User: The target is a CBS domain-containing protein from Deinococcus.

Target sequence: MNVAALMTPSAVTVTPDHSLPDAARLMRVRGIRRLPVLDGSRLVGIVTDRDLREAMPGHLTTLSMWEATTQLAGVSVREVMRRSVVTTTPDADARDAAYTLLHRRIGGMPVVDDAGAVVGMLTVTDLLRDYARAPEAPADRSGVPDAPAQMEAHHE

Starting minibinder: DDDDDEDEYSEEEILEMLRSKRRMLRRQGASNEDIQEFTILFFQSLAGQGMDPSDLFWLMLEIAADDQ

This is the structural model for those sequences.
């Protein structure tokens, strides 16, 4: 089975000139934790939920956190993105891609075609979703519920 | 034991409550410093209610961007 069969197509992306708040809002509104950074059509970086949290100055009071956050509000994606991006291809074997996520300790990576264009994202959630549908799910699975993708209540 | 009802405000609802109050304070002529003090107290209240620091950070970043 290849990456194209499991990936989330049409990745949500940002530009280097987006601000950190724009990236954070996009992640929150879309329910995603990773944004490939495109300059035109070229993949130039990645920014993650973890990267935004690590921009925070550590274990501070609420007041100090607010002060740090106001300084971060003007920071661009370009300034915090990782320029070395782990990627895969649509034709890659899904097991090799899963190993890459595990070995690199990352939750997802962009899927890049032969032209260098980002055509999707492959995430641990994509792989778990496929595993949960597999007919090979043994009896041992019966005692282990799938982790919910969202823990939020919807009864507002 | 008040179950989920008090804990059911979504992040969007929290942001809108804060944004609405900040707009009202501006219409009443409050200074930027007064609005910032109110904003800090609002986040301190959320922290006191047990909001996770990472969720608090996300909300703070959204509100701080309004001032850019």
């Amino acid at each position: 089975m290849n990456v194209a069969a499991l990936m989330t197509p049409s990745a949500v992306t940002v530009t280097p000139d987006h601000s950190l708040p724009d990236a954070a809002r996009l992640m929150r509104v879309r329910g995603i934790r990773r944004l490939p950074v495109l300059d035109g059509s070229r993949l130039v970086g990645i920014v993650t939920d973890r990267d935004l949290r690590e921009a925070m100055p550590g274990h501070l009071t609420t007041l100090s956190m607010w002060e740090a956050t106001t300084q971060l509000a003007g920071v661009s994606v370009r300034e915090v993105m990782r320029r070395s991006v782990v990627t895969t291809t649509p034709d890659a074997d899904a097991r090799d891609a899963a190993y890459t996520l595990l070995h690199r300790r990352i939750g997802g990576m962009p899927v890049v075609d032969d032209a260098g264009a980002v055509v999707g994202m492959l995430t641990v959630t994509d792989l778990l979703r496929d595993y949960a549908r597999a007919p090979e799910a043994p009896a041992d699975r019966s005692g282990v519920p799938d982790a919910p993708a969202q823990m939020e209540a919807h009864h507002e | 034991d008040d179950d989920d009802d008090e804990d059911e405000y979504s992040e969007e609802e929290i942001l809108e409550m804060l944004r609405s109050k900040r707009r009202m304070l501006r219409r009443q002529g409050a200074s930027n410093e007064d609005i910032q003090e109110f904003t800090i107290l609002f986040f301190q209240s959320l922290a006191g209610q047990g909001m996770d620091p990472s969720d608090l950070f996300w909300l703070m970043l959204e509100i701080a961007a309004d001032d850019q």

All structures and binding outcomes here come from predicted complexes, not from measurements.

The first mutant combines I40S and Q44E in binder helix 2 with W58F and M60N in helix 3. On the target, Ile40 touches Leu63 and Trp66; Gln44 meets Thr62; Trp58 covers Ala24, Met27, Asp49 and Leu52; and Met60 lies against Thr62, Met65, Trp66 and Thr69. Should it bind worse than the parent?

Reply: Yes, it should bind far worse, so the parent stays. No reliable binding pose emerges. Making Ile40 and Met60 polar may spoil the hydrophobic contact with target Trp66, but no mutation is isolated.

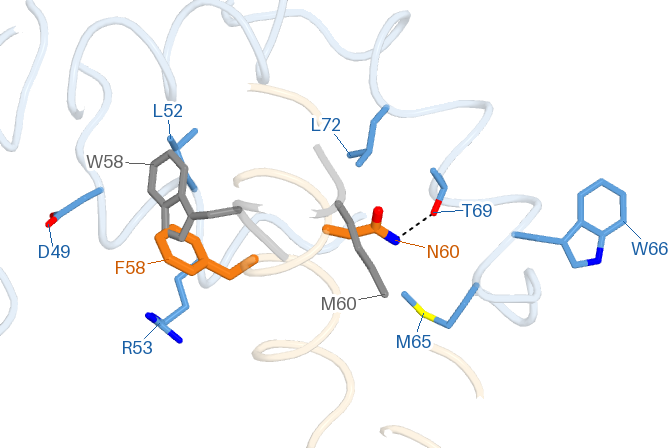
M60N and W58F near target Leu52, Met65 and Trp66, with old side chains gray, new ones orange and target residues blue. Each close-up shows one of several predicted models, with close polar atoms joined by dashes; the text goes by what most predictions agree on, which may be fewer bonds.

User: Gln36 in helix 2 grazes target Trp66. Is Q36L an improvement or a regression?

Reply: Neither; predicted binding is on par, and it is not kept. Leucine rests more fully against the indole ring, apparently to little benefit.

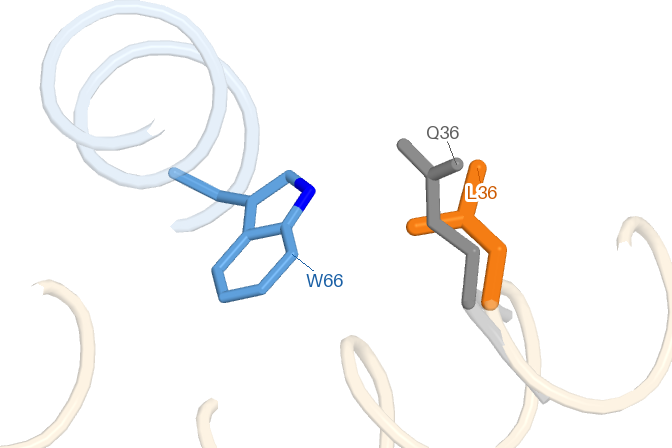
Q36L beside target Trp66.

User: Leu15 in helix 1 just reaches target Arg28. Which direction does binding move with L15R?

Reply: Nowhere; the prediction stays flat and the parent stands. Arg15 finds no lasting partner, while binder Phe57 and Trp58 lose target Leu52 and Asp49, respectively. The leucine probably contributes little.

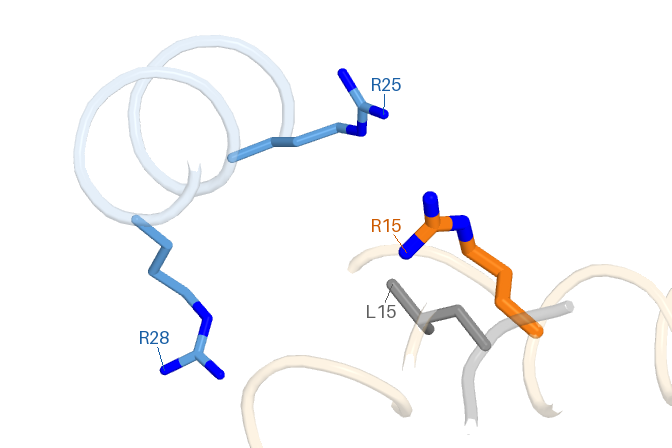
L15R near target Arg25 and Arg28.

User: Ala65 in helix 3 sits against target Pro21. Suppose A65G is introduced. What happens to binding?

Reply: It is predicted to improve greatly, making this the new parent. Gly65 only brushes target Pro21 and Ala73. Binder Ser54 gains a backbone hydrogen bond to target Arg53, and Phe57 trades target Leu52 for Arg53. Removing the methyl group may let the helix settle more snugly, outweighing glycine's usual cost to helix stability.

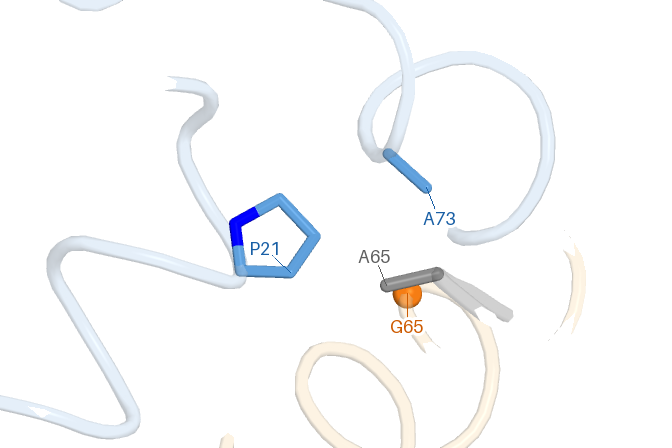
A65G beside target Pro21 and Ala73.

User: Ser45 in helix 2 has no consistent target contact. Should S45Q bind worse than the parent?

Reply: No, it should bind about the same, and it is set aside. Glutamine also stays clear of the target, which probably explains this, though binder Met60 loses target Thr62.

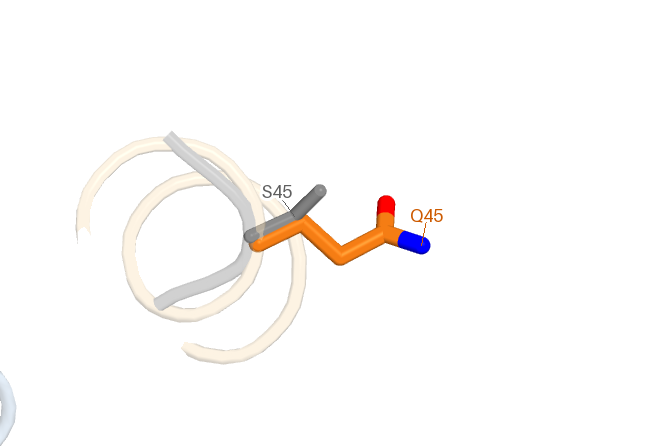
S45Q, with no target residue close enough to show.

User: Phe57 in helix 3 nestles among target Arg53, Met56, Thr69 and Leu72. Is F57M an improvement or a regression?

Reply: A predicted regression, so phenylalanine stays. Methionine keeps target Met56 but otherwise shifts to Pro57 and Met65. Binder Leu61 gains target Met56, and Ala64 loses target Thr69. The broad, rigid ring probably fills this site better than a flexible chain.

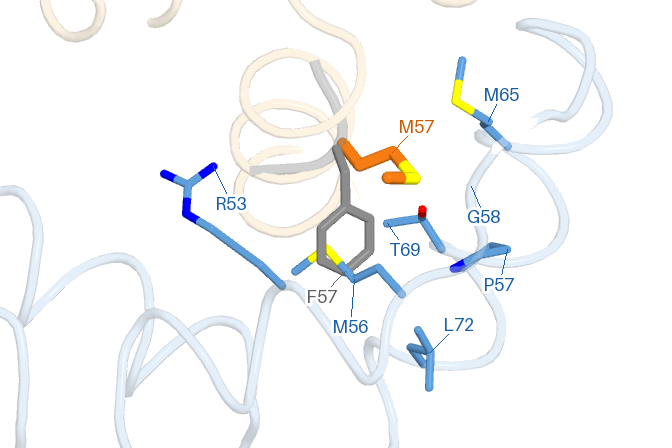
F57M among target Arg53, Met56, Pro57, Met65 and Leu72.

User: Binder Gln44 meets target Thr62, and Gln68 in the tail meets Ala73. In helix 3, Leu61 touches target Leu20, Pro21, Thr69 and Leu72, while Asp66 has no regular partner. Which way does binding move with Q44G, L61Y, D66T and Q68M?

Reply: Sharply downward in the prediction, so the mutant is dropped. The complex is too uncertain to assign contacts. Tyrosine may overfill the leucine's niche, though the other mutations could contribute.

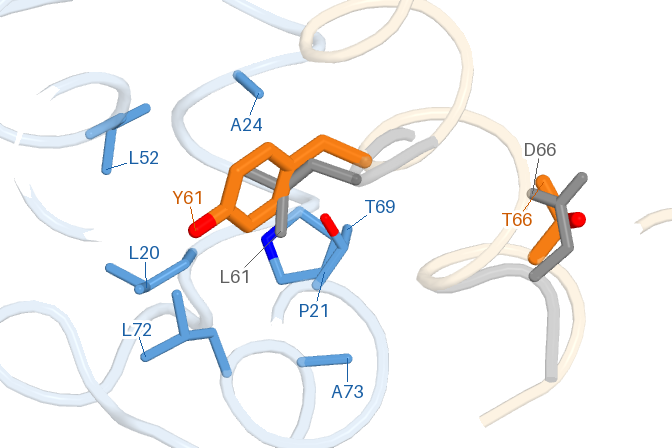
L61Y and D66T near target Leu20, Pro21, Leu72 and Ala73.

User: Suppose helix 3 receives P53N, F57N, W58Q and G65V. Pro53 skims target Met65, and Gly65 skims Pro21 and Ala73. Phe57 and Trp58 cover a target patch including Leu52, Arg53 and Met56. What happens?

Reply: Binding is expected to weaken greatly, and the parent remains. There is no convincing docked arrangement. Polar amides probably replace the aromatic rings poorly, and valine may crowd target Pro21, but these effects cannot be separated.

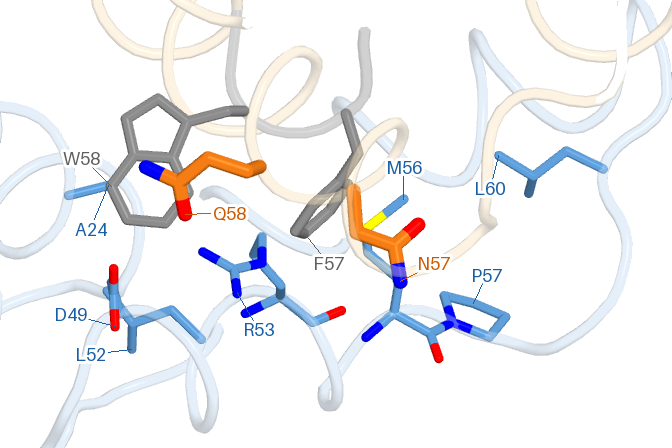
F57N and W58Q facing target Leu52, Arg53 and Met56.

User: Binder Gln36 still grazes target Trp66. Should Q36M bind worse than the parent?

Reply: Yes, it should, so glutamine stays. Methionine also only skims Trp66, and binder Phe57 regains target Leu52. These contacts do not explain the decline.

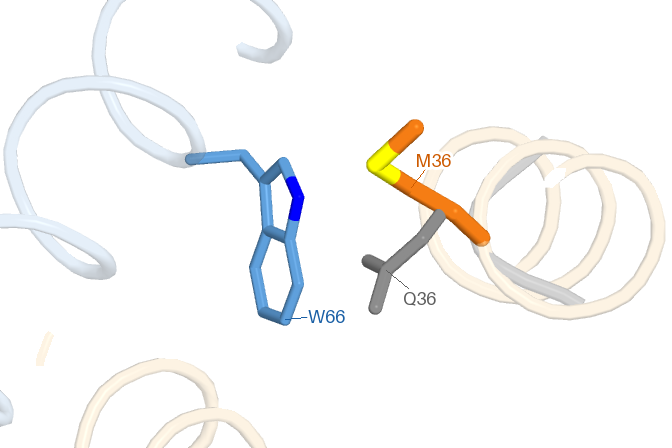
Q36M beside target Trp66.

User: Binder Gln44 rests on target Thr62. Is Q44E alone an improvement or a regression?

Reply: Neither; it is modelled as on par and is not adopted. Glutamate keeps the Thr62 contact, probably through its similar shape, while binder Met60 loses it. This suggests the first mutant suffers mainly from its other mutations.

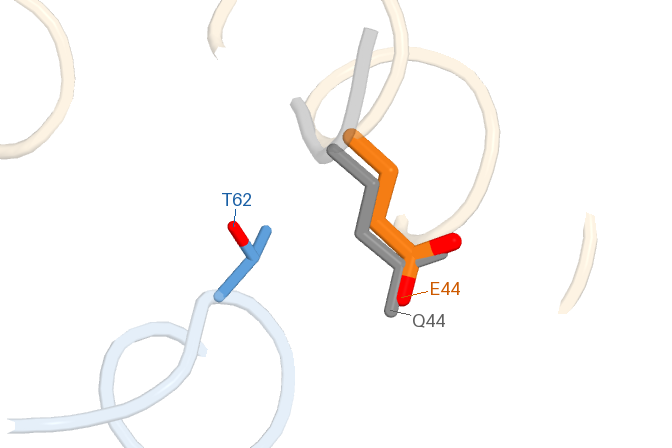
Q44E beside target Thr62.

User: Ser10, in the binder's opening loop, has no stable contact. Ile40 touches target Leu63 and Trp66, Ser54 in helix 3 hydrogen-bonds to target Arg53, and Trp58 spans target Ala24, Met27, Asp49, Leu52 and Arg53. Where does binding go with S10T, I40V, S54D and W58M?

Reply: Upward, by prediction, and all four enter the parent. Thr10 stays free, Val40 keeps both contacts, Asp54 forms a salt bridge with target Arg53, and Met58 retains target Ala24, Asp49 and Leu52. Binder Phe57 and Leu61 gain target Leu52, although Phe57 loses Thr69 and binder Asp55 loses its bridge to Arg53. The new charge pair or repacking around the slimmer methionine may help, but neither can be credited alone.

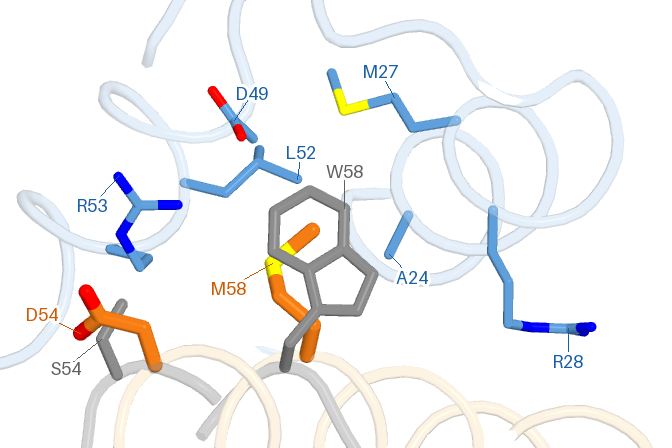
W58M and S54D near target Ala24, Asp49, Leu52 and Arg53.

User: Suppose E11Q, D54Y, M60Y and Q68M are introduced. Glu11 in helix 1 brushes target Arg28, Asp54 pairs with target Arg53, Met60 touches target Met65, Trp66 and Thr69, and Gln68 meets target Ala73. What happens?

Reply: Predicted binding weakens greatly, so none is kept. No dependable pose remains. Losing the salt bridge and crowding position 60 are both plausible causes.

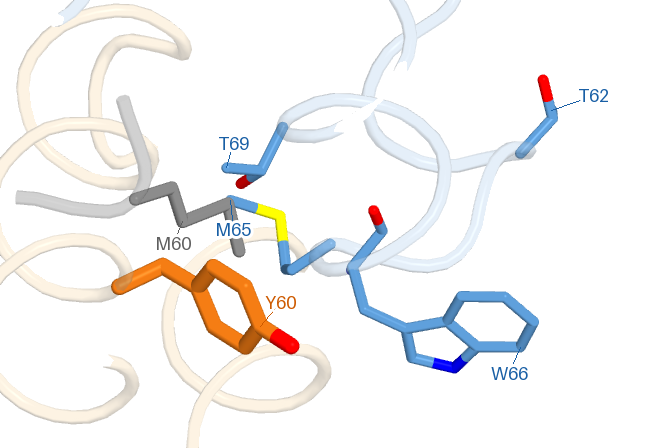
M60Y near target Thr62, Met65, Trp66 and Thr69.

User: Glu12 in helix 1 and Glu62 in helix 3 both form salt bridges with target Arg28, and Glu62 also touches Ala24 and Arg25. Met60 adjoins target Trp66, and Gly65 skims target Pro21. Should E12L, M60E, E62M and G65S together bind worse?

Reply: Yes, far worse in the prediction, and the parent stays. The binder's placement becomes uncertain. Removing both of Arg28's salt-bridge partners while putting a charge into a hydrophobic contact is probably costly, though each mutation's share is unknown.

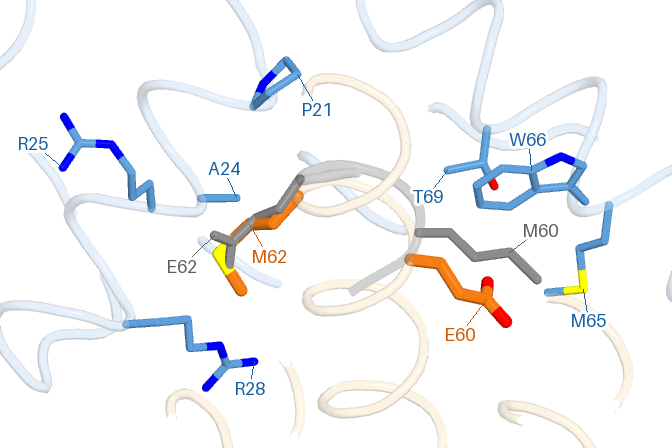
E62M and M60E near target Arg25, Arg28, Met65 and Trp66.

User: Binder Glu11 makes only glancing contact with target Arg28. Is E11D an improvement or a regression?

Reply: Neither; computed binding is on par, so Glu11 remains. Aspartate keeps the charge and the faint contact, which likely explains the tie. Binder Met58 also picks up target Arg53.

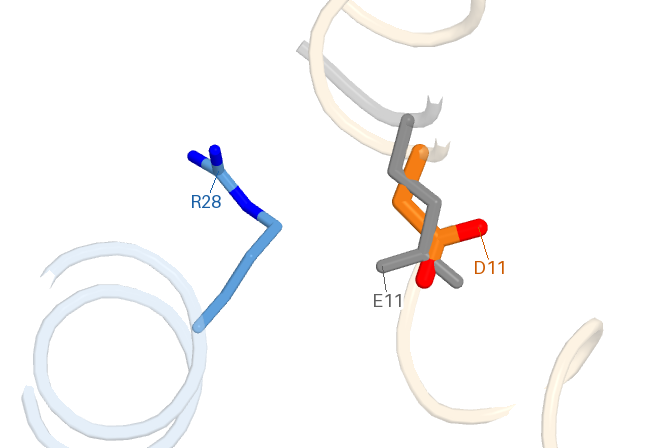
E11D near target Arg28.

User: In helix 3, Asp54 pairs with target Arg53, and Leu61 sits among target Leu20, Pro21, Ala24, Leu52, Thr69 and Leu72. Gly65 brushes target Pro21 and Ala73, and Asp67 brushes Trp66. Which direction does binding take with D54L, L61Y, G65Y and D67I?

Reply: Steeply downward, as modelled, so the mutant is discarded. No trustworthy complex emerges. Two tyrosines may wedge the helix away from the target, and the lost charge pair could add to the damage.

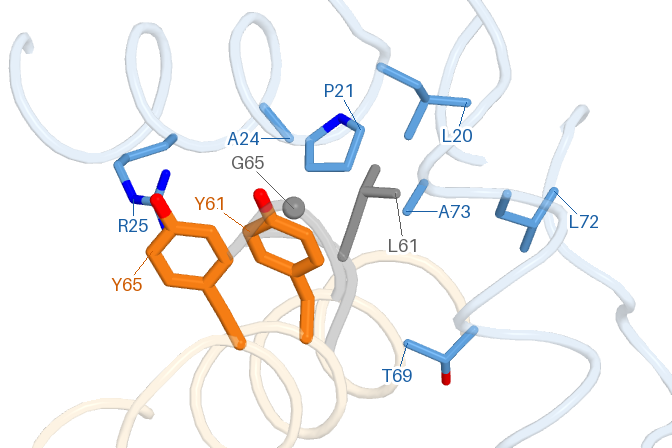
L61Y and G65Y near target Pro21, Ala24, Leu72 and Ala73.

User: Ala47 in helix 2 lightly touches target Thr62. Suppose A47K is introduced. What happens?

Reply: Little change is expected, and the parent stands. Lysine only grazes target Leu60 and Thr62. The salt bridge to target Arg53 passes from binder Asp54, which gains a backbone hydrogen bond there, to Asp55. Phe57 regains target Thr69, while Leu61 loses target Ala24 and Leu52. These shifts may cancel out.

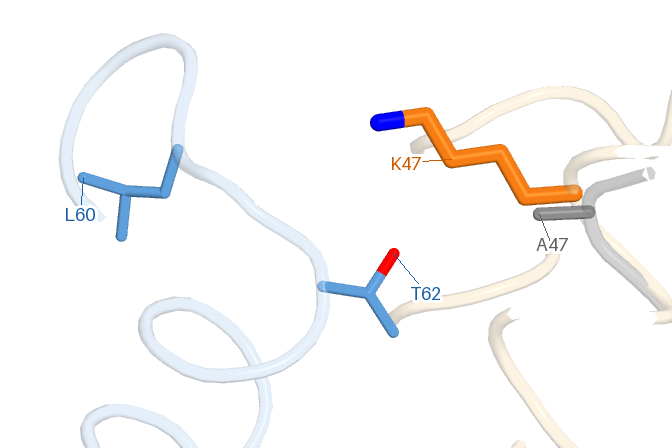
A47K near target Leu60 and Thr62.

User: Which design is best overall, and what does this target want from a binder?

Reply: The best carries S10T, I40V, S54D, W58M and A65G. It is predicted to bind far better than the start, with a confidently modelled interface.

Final sequence: DDDDDEDEYTEEEILEMLRSKRRMLRRQGASNEDIQEFTVLFFQSLAGQGMDPDDLFMLMLEIAGDDQ

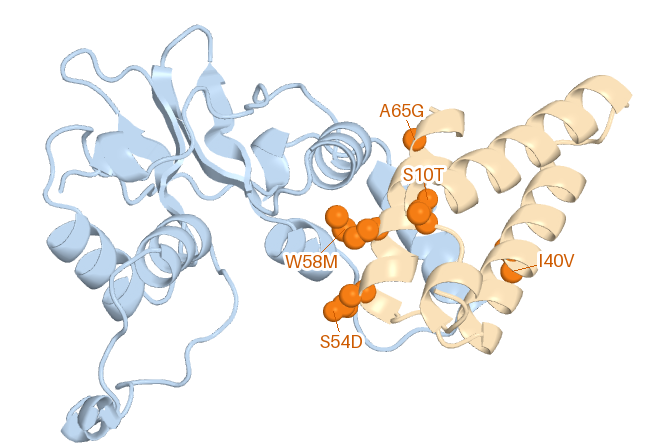
The final complex, with the target pale blue, the binder pale orange and the mutated side chains as orange spheres.

The predictions favor a closely fitting hydrophobic face on binder helix 3: phenylalanine over methionine at 57, leucine at 61, and methionine at 60, with either methionine or tryptophan accommodated at 58. Glycine at 65, opposite target Pro21, gives the clearest single gain. Binder Gln36, Thr39, Val40, Phe43, Met60, Ile63 and Ala64 surround target Trp66. Acidic side chains meet the target's arginines, Asp54 at Arg53, and Glu12 and Glu62 at Arg28.

The predictions disfavor methionine at 36. They also disfavor combinations that make the hydrophobic face polar, put tyrosine at 60 or 61, enlarge position 65 or remove those acids, although the individual costs there are unresolved. The single mutations at peripheral positions 11, 15, 44, 45 and 47 offer no predicted gain.